Designing a nanobody against ribosomal protein uS9

An aspartate with hydrophobic neighbours is the landmark of this site on small ribosomal subunit protein uS9 from Geotalea uraniireducens. Every structure and binding change here comes from computation, and none is an experimental observation.

Target: MAAASFYGTGKRKSSIARVWLKPGTGVITVNHKTLDEYFGRETSKMVVKQPLELTENMGKFDIYVTVCGGGDSGQAGAIKHGITKALLEVDAALRGTLKKAGFVTRDSRIKERKKYGKKAARASFQFSKR

Starting nanobody: QVQLVESGGGLVQPGGSLRLSCAASGFKFYGLIDGWFRQDPGKEREFVAALSWISGSTAYADSVKGRFTISRDNAKNTLYLQMNNPKPEDTAVYYCARGVSVKGRDRPERYQYWGQGTQVTVSS

Co-folded model of the target and the binder:
């Protein structure tokens, strides 16, 4: 915990992942288990690793993940998305490669409490009768 | 104990070439960003070049672009600066540095580890 960490959230269907990257040796922990212990299917483990493999950064980070909601494939996708977002915090120059592969896109159904949008709750109270 | 040690400095004629090396030791991880800076007496450190460990992207000060090339040898954990066609205004003490933030890579305050420097003198 001494080194700075890079944070990203990811979402896929009803799954939400919180991802922390820090410089390290390639250890991936998901909900207090190793990647192999957490996911039984090889396709799910492969999906999680895709952003690291694509950018040639396997083995450079230790990655801590908490994930909830959805099923196995949704969770793997959410983690992939979260790792992608955290990598962009590490080095924004990765964006072209990650965007071209389609990894940057995420589900826009994230709760709007911290950010207003076209239907933000804060905007509606501005227009309502007090 | 972490160290960055520069070598390869010396006297070079304008239009010649010189290669600086920076050996890194004692680090548990690769840095995220490595850079070269230079300093004239009485002035602040000036950005020369930077290389990201993560994306491989490089940046150069306008004054050296096209003449200097930053590179590294991962197996030797060594950073290089190839100085082609040096000019008298390139005369300075050259420092290598290692940081943990690619953002602001041209700012010396973003680098946590520094070497002691190597003198480069470009004579007429």
């Amino acid at each position: 915990m001494a080194a700075a960490s890079f944070y990203g959230t990811g979402k896929r269907k009803s799954s939400i992942a919180r991802v922390w990257l820090k410089p390290g040796t390639g250890v991936i922990t998901v909900n207090h288990k190793t990647l192999d212990e957490y996911f039984g299917r090889e396709t799910s483990k492969m999906v999680v690793k895709q952003p690291l493999e694509l950018t040639e950064n396997m083995g450079k980070f230790d990655i801590y993940v908490t994930v909830c909601g959805g099923g196995d494939s949704g969770q793997a996708g959410a983690i992939k998305h979260g790792i992608t977002k955290a990598l962009l915090e590490v080095d924004a120059a990765l964006r072209g490669t990650l965007k071209k592969a389609g990894f940057v896109t995420r589900d826009s159904r994230i709760k709007e409490r911290k950010k207003y949008g076209k239907k933000a709750a804060r905007a509606s109270f501005q227009f309502s009768k007090r | 104990q972490v160290q960055l040690v520069e070598s390869g400095g010396g006297l070079v004629q304008p239009g010649g070439s010189l290669r600086l090396s920076c050996a890194a030791s004692g680090f548990k991880f690769y840095g995220l960003i490595d850079g070269w800076f230079r300093q004239d007496p009485g002035k602040e450190r000036e950005f020369v070049a930077a290389l990201s460990w993560i994306s491989g992207s490089t940046a150069y000060a306008d004054s050296v672009k096209g003449r200097f090339t930053i590179s590294r040898d991962n197996a030797k954990n060594t950073l290089y600066l190839q100085m082609n066609n040096p000019k008298p205004e390139d005369t300075a003490v050259y420092y290598c540095a290692r940081g943990v933030s690619v953002k602001g890579r041209d700012r010396p305050e973003r680098y946590q580890y520094w070497g002691q420097g190597t003198q480069v003198t470009v004579s007429s």

Numbering is sequential along each chain, without an antibody scheme. The aspartate is target Asp91, which initially accepts hydrogen bonds from binder Ser52 and Ser55. Each step makes replacements in the binder's CDR loops and is compared with the working design, the best so far.

1. Problem: Is the F29Y, W53Y variant predicted to be affinity-enhancing, affinity-reducing or neutral? Solution: Affinity-enhancing, in the model. In CDR1, Tyr29 rests on target Pro23 and Gly24, as phenylalanine does. In CDR2, Tyr53 keeps the backbone hydrogen bond to target Lys60 and now also packs against it. A ring suits lysine's long hydrocarbon stem, but neither replacement is tested alone. Both enter the working design.

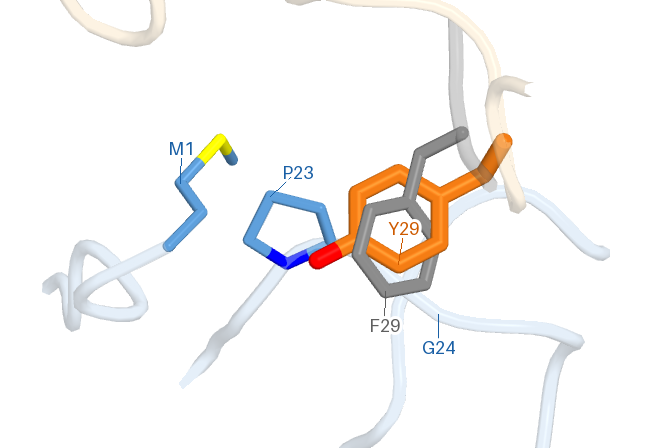
F29Y beside target Met1, Pro23 and Gly24, with the old side chain gray, the new one orange and target residues blue. Dashes in these pictures mark polar contacts in a single prediction; the text goes by what most predictions agree on, which may be fewer bonds.

2. Problem: Do Y30N, Y53L and V100W weaken or strengthen predicted binding? Solution: They strengthen it. Position 30 makes no lasting contact either way, and Leu53 keeps the bond to target Lys60 but loses the packing. In CDR3, Val100 touches target Met1 and Ala4, whereas Trp100 reaches Met1, Ala2 and Pro23. Its broad ring against proline plausibly contributes. All three are carried forward.

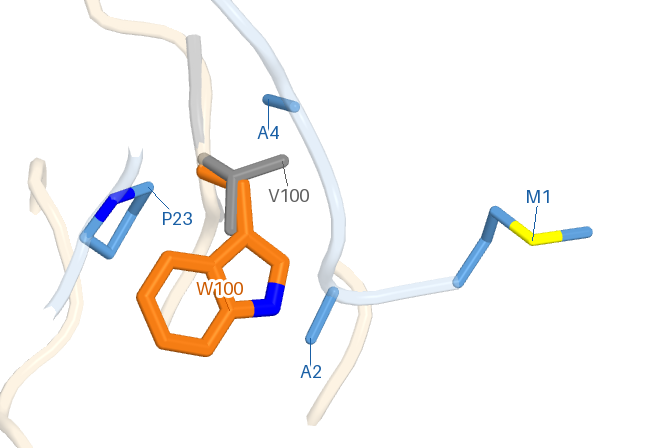
V100W with target Met1, Ala2, Ala4 and Pro23.

3. Problem: After Y29F, S57T and W100V, how well is the nanobody expected to bind? Solution: Probably less well than before. Phe29 holds target Gly24 but loses Pro23, and Val100 only grazes Ala4 and Phe6. In CDR2, Thr57 packs on target Ala93, where serine brushes Asp91 and Ala93. Losing both rings' contact with Pro23 may be the cost. The working design stays.

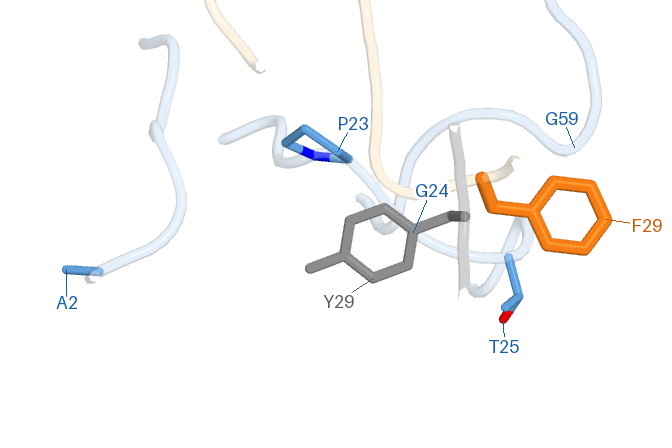
Y29F near target Pro23, Gly24 and Thr25.

4. Problem: Would you class D34A with I54V as enhancing, reducing or neutral for predicted affinity? Solution: Reducing. Position 34 in CDR1 has no stable contact before or after. In CDR2, the shorter Val54 keeps the backbone bond to target Asn57 and the packing on Val90 and Asp91, but trades Phe61 for Leu94. Binder Ser55 loses its backbone bond to Asp91, and binder Arg72 approaches the like-charged target Lys60. Either shift could hurt, and neither replacement is kept.

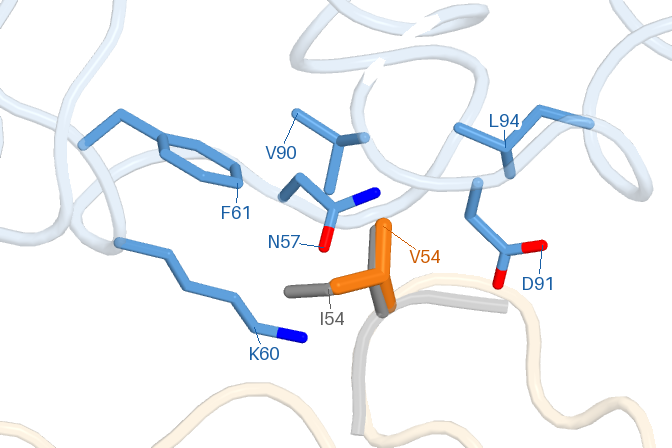
I54V among target Asn57, Phe61, Val90, Asp91 and Leu94.

5. Problem: Is modelled binding weakened or strengthened by L53E, I54V and S57A? Solution: Weakened. Glu53 retains the backbone bond to target Lys60 but forms no salt bridge, despite their opposite charges. Val54 again exchanges target Phe61 for Leu94, and Ala57 loses serine's faint contact with Asp91, only skimming Ala93. These contacts single out no cause. The working design stands.

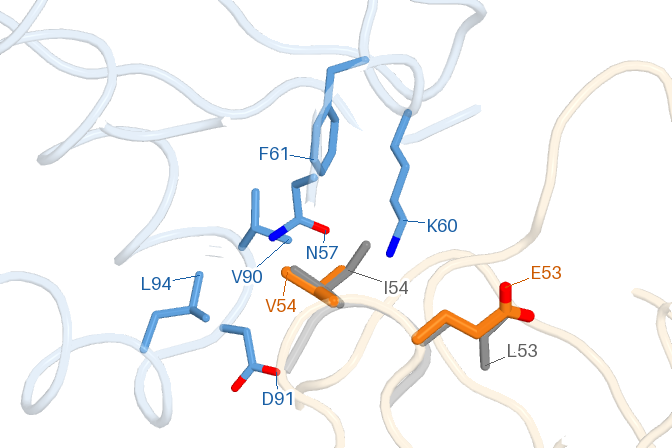
I54V and L53E with target Asn57, Lys60, Phe61 and Leu94.

6. Problem: With I54V and V102P, how well should the nanobody bind? Solution: Less well, the model predicts. Val54 makes the same exchange, while Pro102 in CDR3 adds target Val90 to valine's contact with Asp91. Binder Ser55 again loses its backbone bond to Asp91, which may outweigh the extra packing. The pair is set aside.

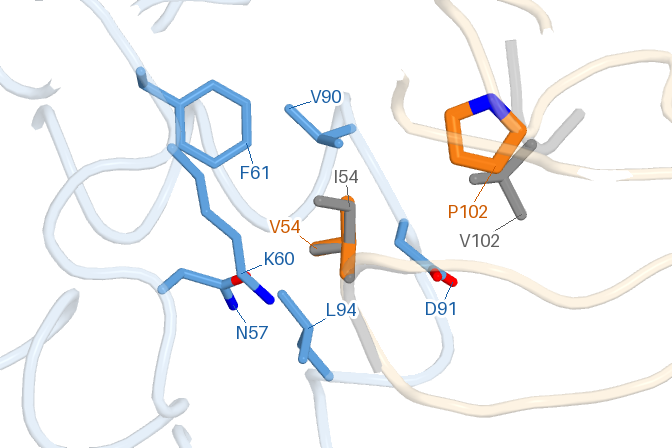
I54V and V102P with target Phe61, Val90, Asp91 and Leu94.

7. Problem: Classify L32Q with S55E by predicted affinity: enhancing, reducing or neutral? Solution: Strongly reducing. The model cannot place this variant reliably, so only the old contacts guide us. Leu32 in CDR1 packs on target Phe6 and Phe61, an oily surface ill suited to glutamine. Ser55 bonds to target Asp91 and touches Leu94; glutamate would set acid against acid. Either could explain the result, and both are dropped.

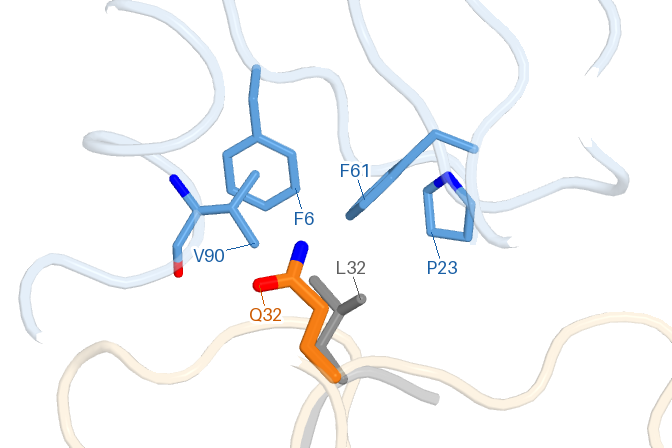
L32Q, laid onto the working design's pose, with target Phe6, Pro23, Phe61 and Val90.

8. Problem: Do Y29F, I54L and W100V strengthen or weaken computed binding? Solution: They weaken it greatly, leaving no trustworthy pose. Step 3 keeps a pose with the same replacements at 29 and 100, so suspicion falls on Leu54, without proof. Leucine branches farther from the backbone than isoleucine and may fit poorly between target Phe61 and Val90. Nothing is carried forward.

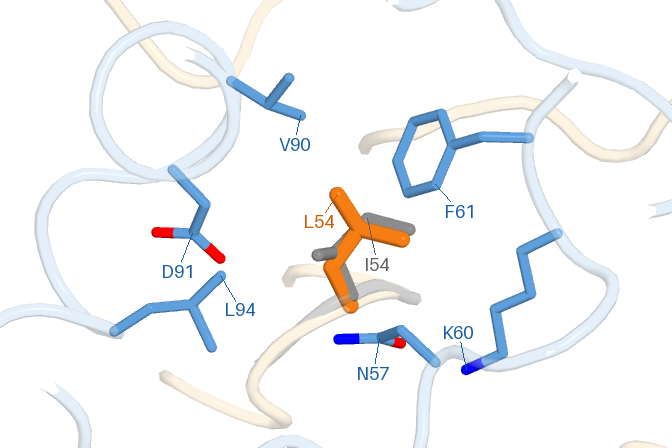
I54L with target Asn57, Phe61, Val90 and Leu94.

9. Problem: After G31P, I54V and S101R, how good is predicted binding? Solution: Probably better than before. Arg101 in CDR3 packs on target Phe6, where serine has no steady partner; arginine's long, flat-ended side chain suits an aromatic ring. Pro31 makes no persistent contact, like glycine, but may stiffen CDR1. Val54 again swaps target Phe61 for Leu94, and binder Lys103 loses a salt bridge to target Glu89. Because Val54 also appears in three losing variants, its companions probably matter. All three join the working design.

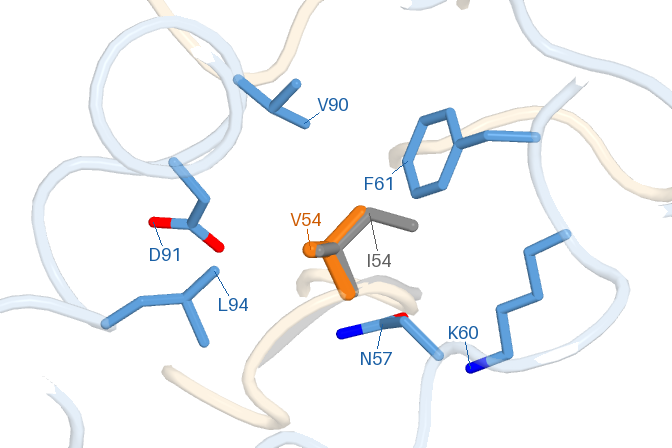
I54V with target Phe61, Val90, Asp91 and Leu94.

10. Problem: Are Y29L, S52V and S57R together affinity-enhancing, affinity-reducing or neutral in the model? Solution: Sharply affinity-reducing, with no dependable pose. Valine at 52 in CDR2 lacks the hydroxyl that bonds to target Asp91. Leu29 removes a ring from target Pro23 and Gly24, and Arg57 adds bulk where serine only brushes the surface. Any of these might be responsible. The working design remains.

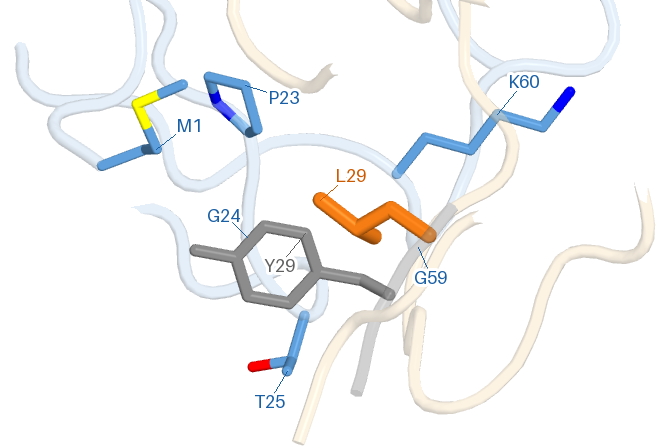
Y29L near target Pro23, Gly24 and Thr25.

11. Problem: Do S52D, L53I and Q112I weaken or strengthen expected binding? Solution: They weaken it severely, and the placement becomes uncertain. Gln112 in CDR3 has no regular contact to lose, and Leu53 contributes a backbone bond that isoleucine could also make. The likeliest culprit is Asp52, which replaces a hydrogen-bond donor with a negative charge facing target Asp91. None is retained.

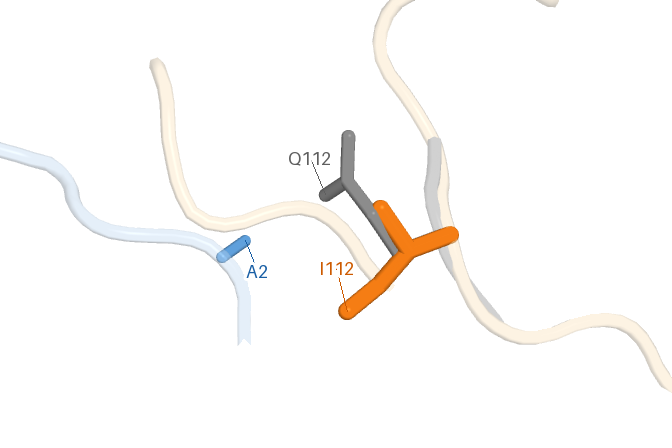
Q112I, laid onto the working design's pose, with target Ala2.

12. Problem: Following V54I and W100L, how well is the nanobody predicted to bind? Solution: Probably less well. Ile54 regains target Phe61 and keeps valine's contacts. Leu100 packs on target Pro23, by now tryptophan's only partner. The contacts do not explain the decline, although leucine offers less surface than tryptophan. The working design is unchanged.

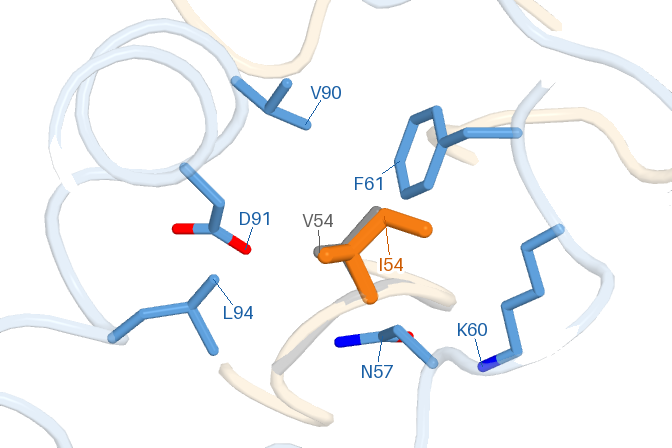
V54I with target Phe61, Val90, Asp91 and Leu94.

13. Problem: Is the predicted effect of L32W, W100F and V102A enhancing, reducing or neutral? Solution: Heavily reducing. Leu32 nestles against target Phe6, Pro23 and Phe61, whereas Trp32, perhaps too large, holds none of them. Phe100 moves from target Pro23 to Ala2 and Phe6. Ala102 keeps target Asp91 and adds a backbone-to-backbone bond with Val90, while binder Pro31 now meets target Pro23, Lys60 and Phe61. These gains apparently cannot repay the lost packing, and the variant is discarded.

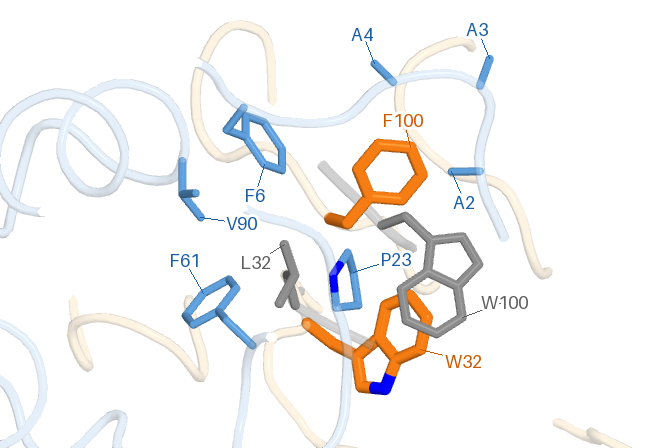
W100F and L32W with target Ala2, Phe6, Pro23 and Phe61.

14. Problem: Would Y29F, L32S and S52I strengthen or weaken modelled binding? Solution: Weaken it, by a wide margin, with no credible pose. Ser32 is small and polar for the hydrophobic patch that leucine covers, and Ile52 cannot supply serine's bond to target Asp91. Both seem more damaging than removing the hydroxyl of Tyr29, though none is isolated. We keep the working design.

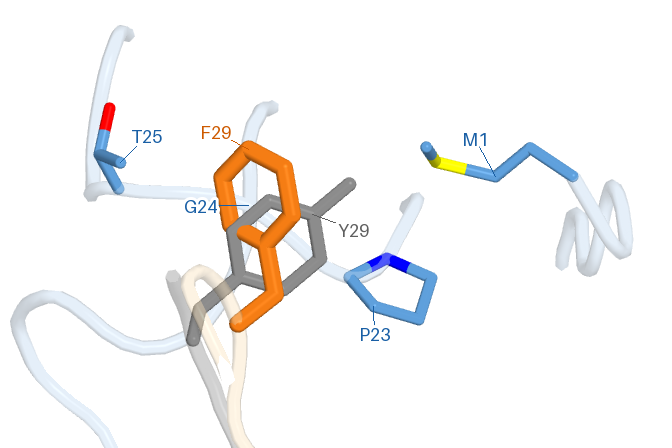
Y29F, laid onto the working design's pose, with target Pro23 and Gly24.

15. Problem: After L53A, S55G and S57Y, what binding should we expect? Solution: Probably far poorer than before, and the model settles on no convincing pose. Gly55 removes the side chain that bonds to target Asp91 and packs on Leu94. Tyr57 may crowd target Ala93, while Ala53 could in principle keep the backbone bond to Lys60. The lost hydroxyl is a plausible cause. All three are left behind.

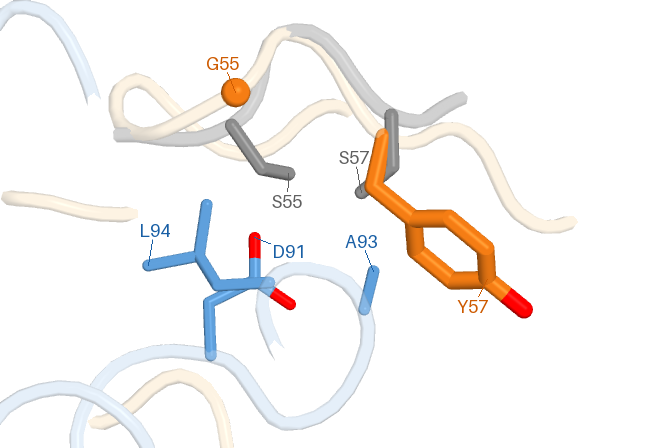
S55G and S57Y with target Asp91, Ala93 and Leu94.

16. Problem: How does the Y29F, L53W, V54I variant classify for predicted affinity: enhancing, reducing or neutral? Solution: Reducing. Phe29 keeps target Pro23 and Gly24, Trp53 keeps the bond to Lys60, and Ile54 adds Phe61. Binder Ser55 also picks up target Ala93. The contacts leave this loss unexplained, and the working design stays.

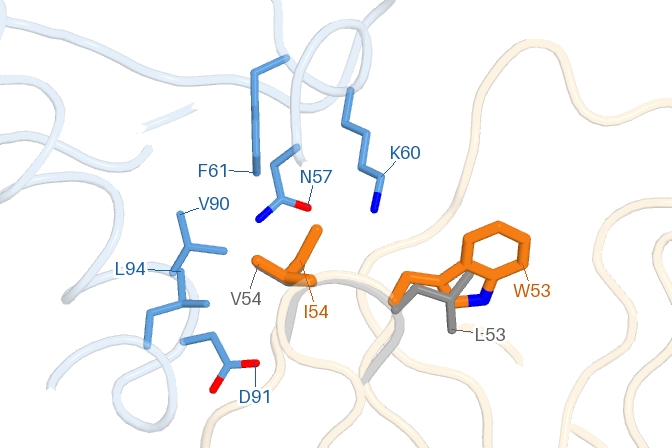
V54I and L53W with target Lys60, Phe61, Val90 and Leu94.

The overall best is the design from step 9, carrying F29Y, Y30N, G31P, W53L, I54V, V100W and S101R. It is predicted to bind far better than the start, with a confidently modelled interface.

Final nanobody: QVQLVESGGGLVQPGGSLRLSCAASGFKYNPLIDGWFRQDPGKEREFVAALSLVSGSTAYADSVKGRFTISRDNAKNTLYLQMNNPKPEDTAVYYCARGWRVKGRDRPERYQYWGQGTQVTVSS

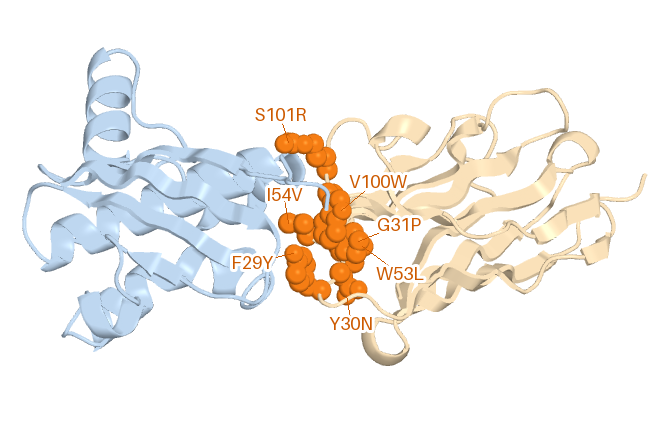
The final complex, with the target pale blue, the binder pale orange and side chains that differ from the start as orange spheres.

What does this target want? Since replacements always come in groups, the preferences are inferences. Around target Asp91, the predictions favor small hydrogen-bond donors, binder Ser52 and Ser55, with Val102 packing alongside. At binder position 54 they favor a beta-branched hydrophobic residue, valine or isoleucine, against target Val90 and Leu94. Position 53 holds target Lys60 through a backbone bond, seen with several side chains; the best design uses leucine.

On the target's Phe6, Pro23 and Phe61 patch, the predictions favor the medium-sized, hydrophobic binder Leu32, the rings of Tyr29 and Trp100 on Pro23, and Arg101 against Phe6. They argue against acids or loss of the hydroxyl at binder positions 52 and 55, polar or oversized side chains at 32, and smaller ones at 100, and more tentatively against leucine at 54 and bulk at 57.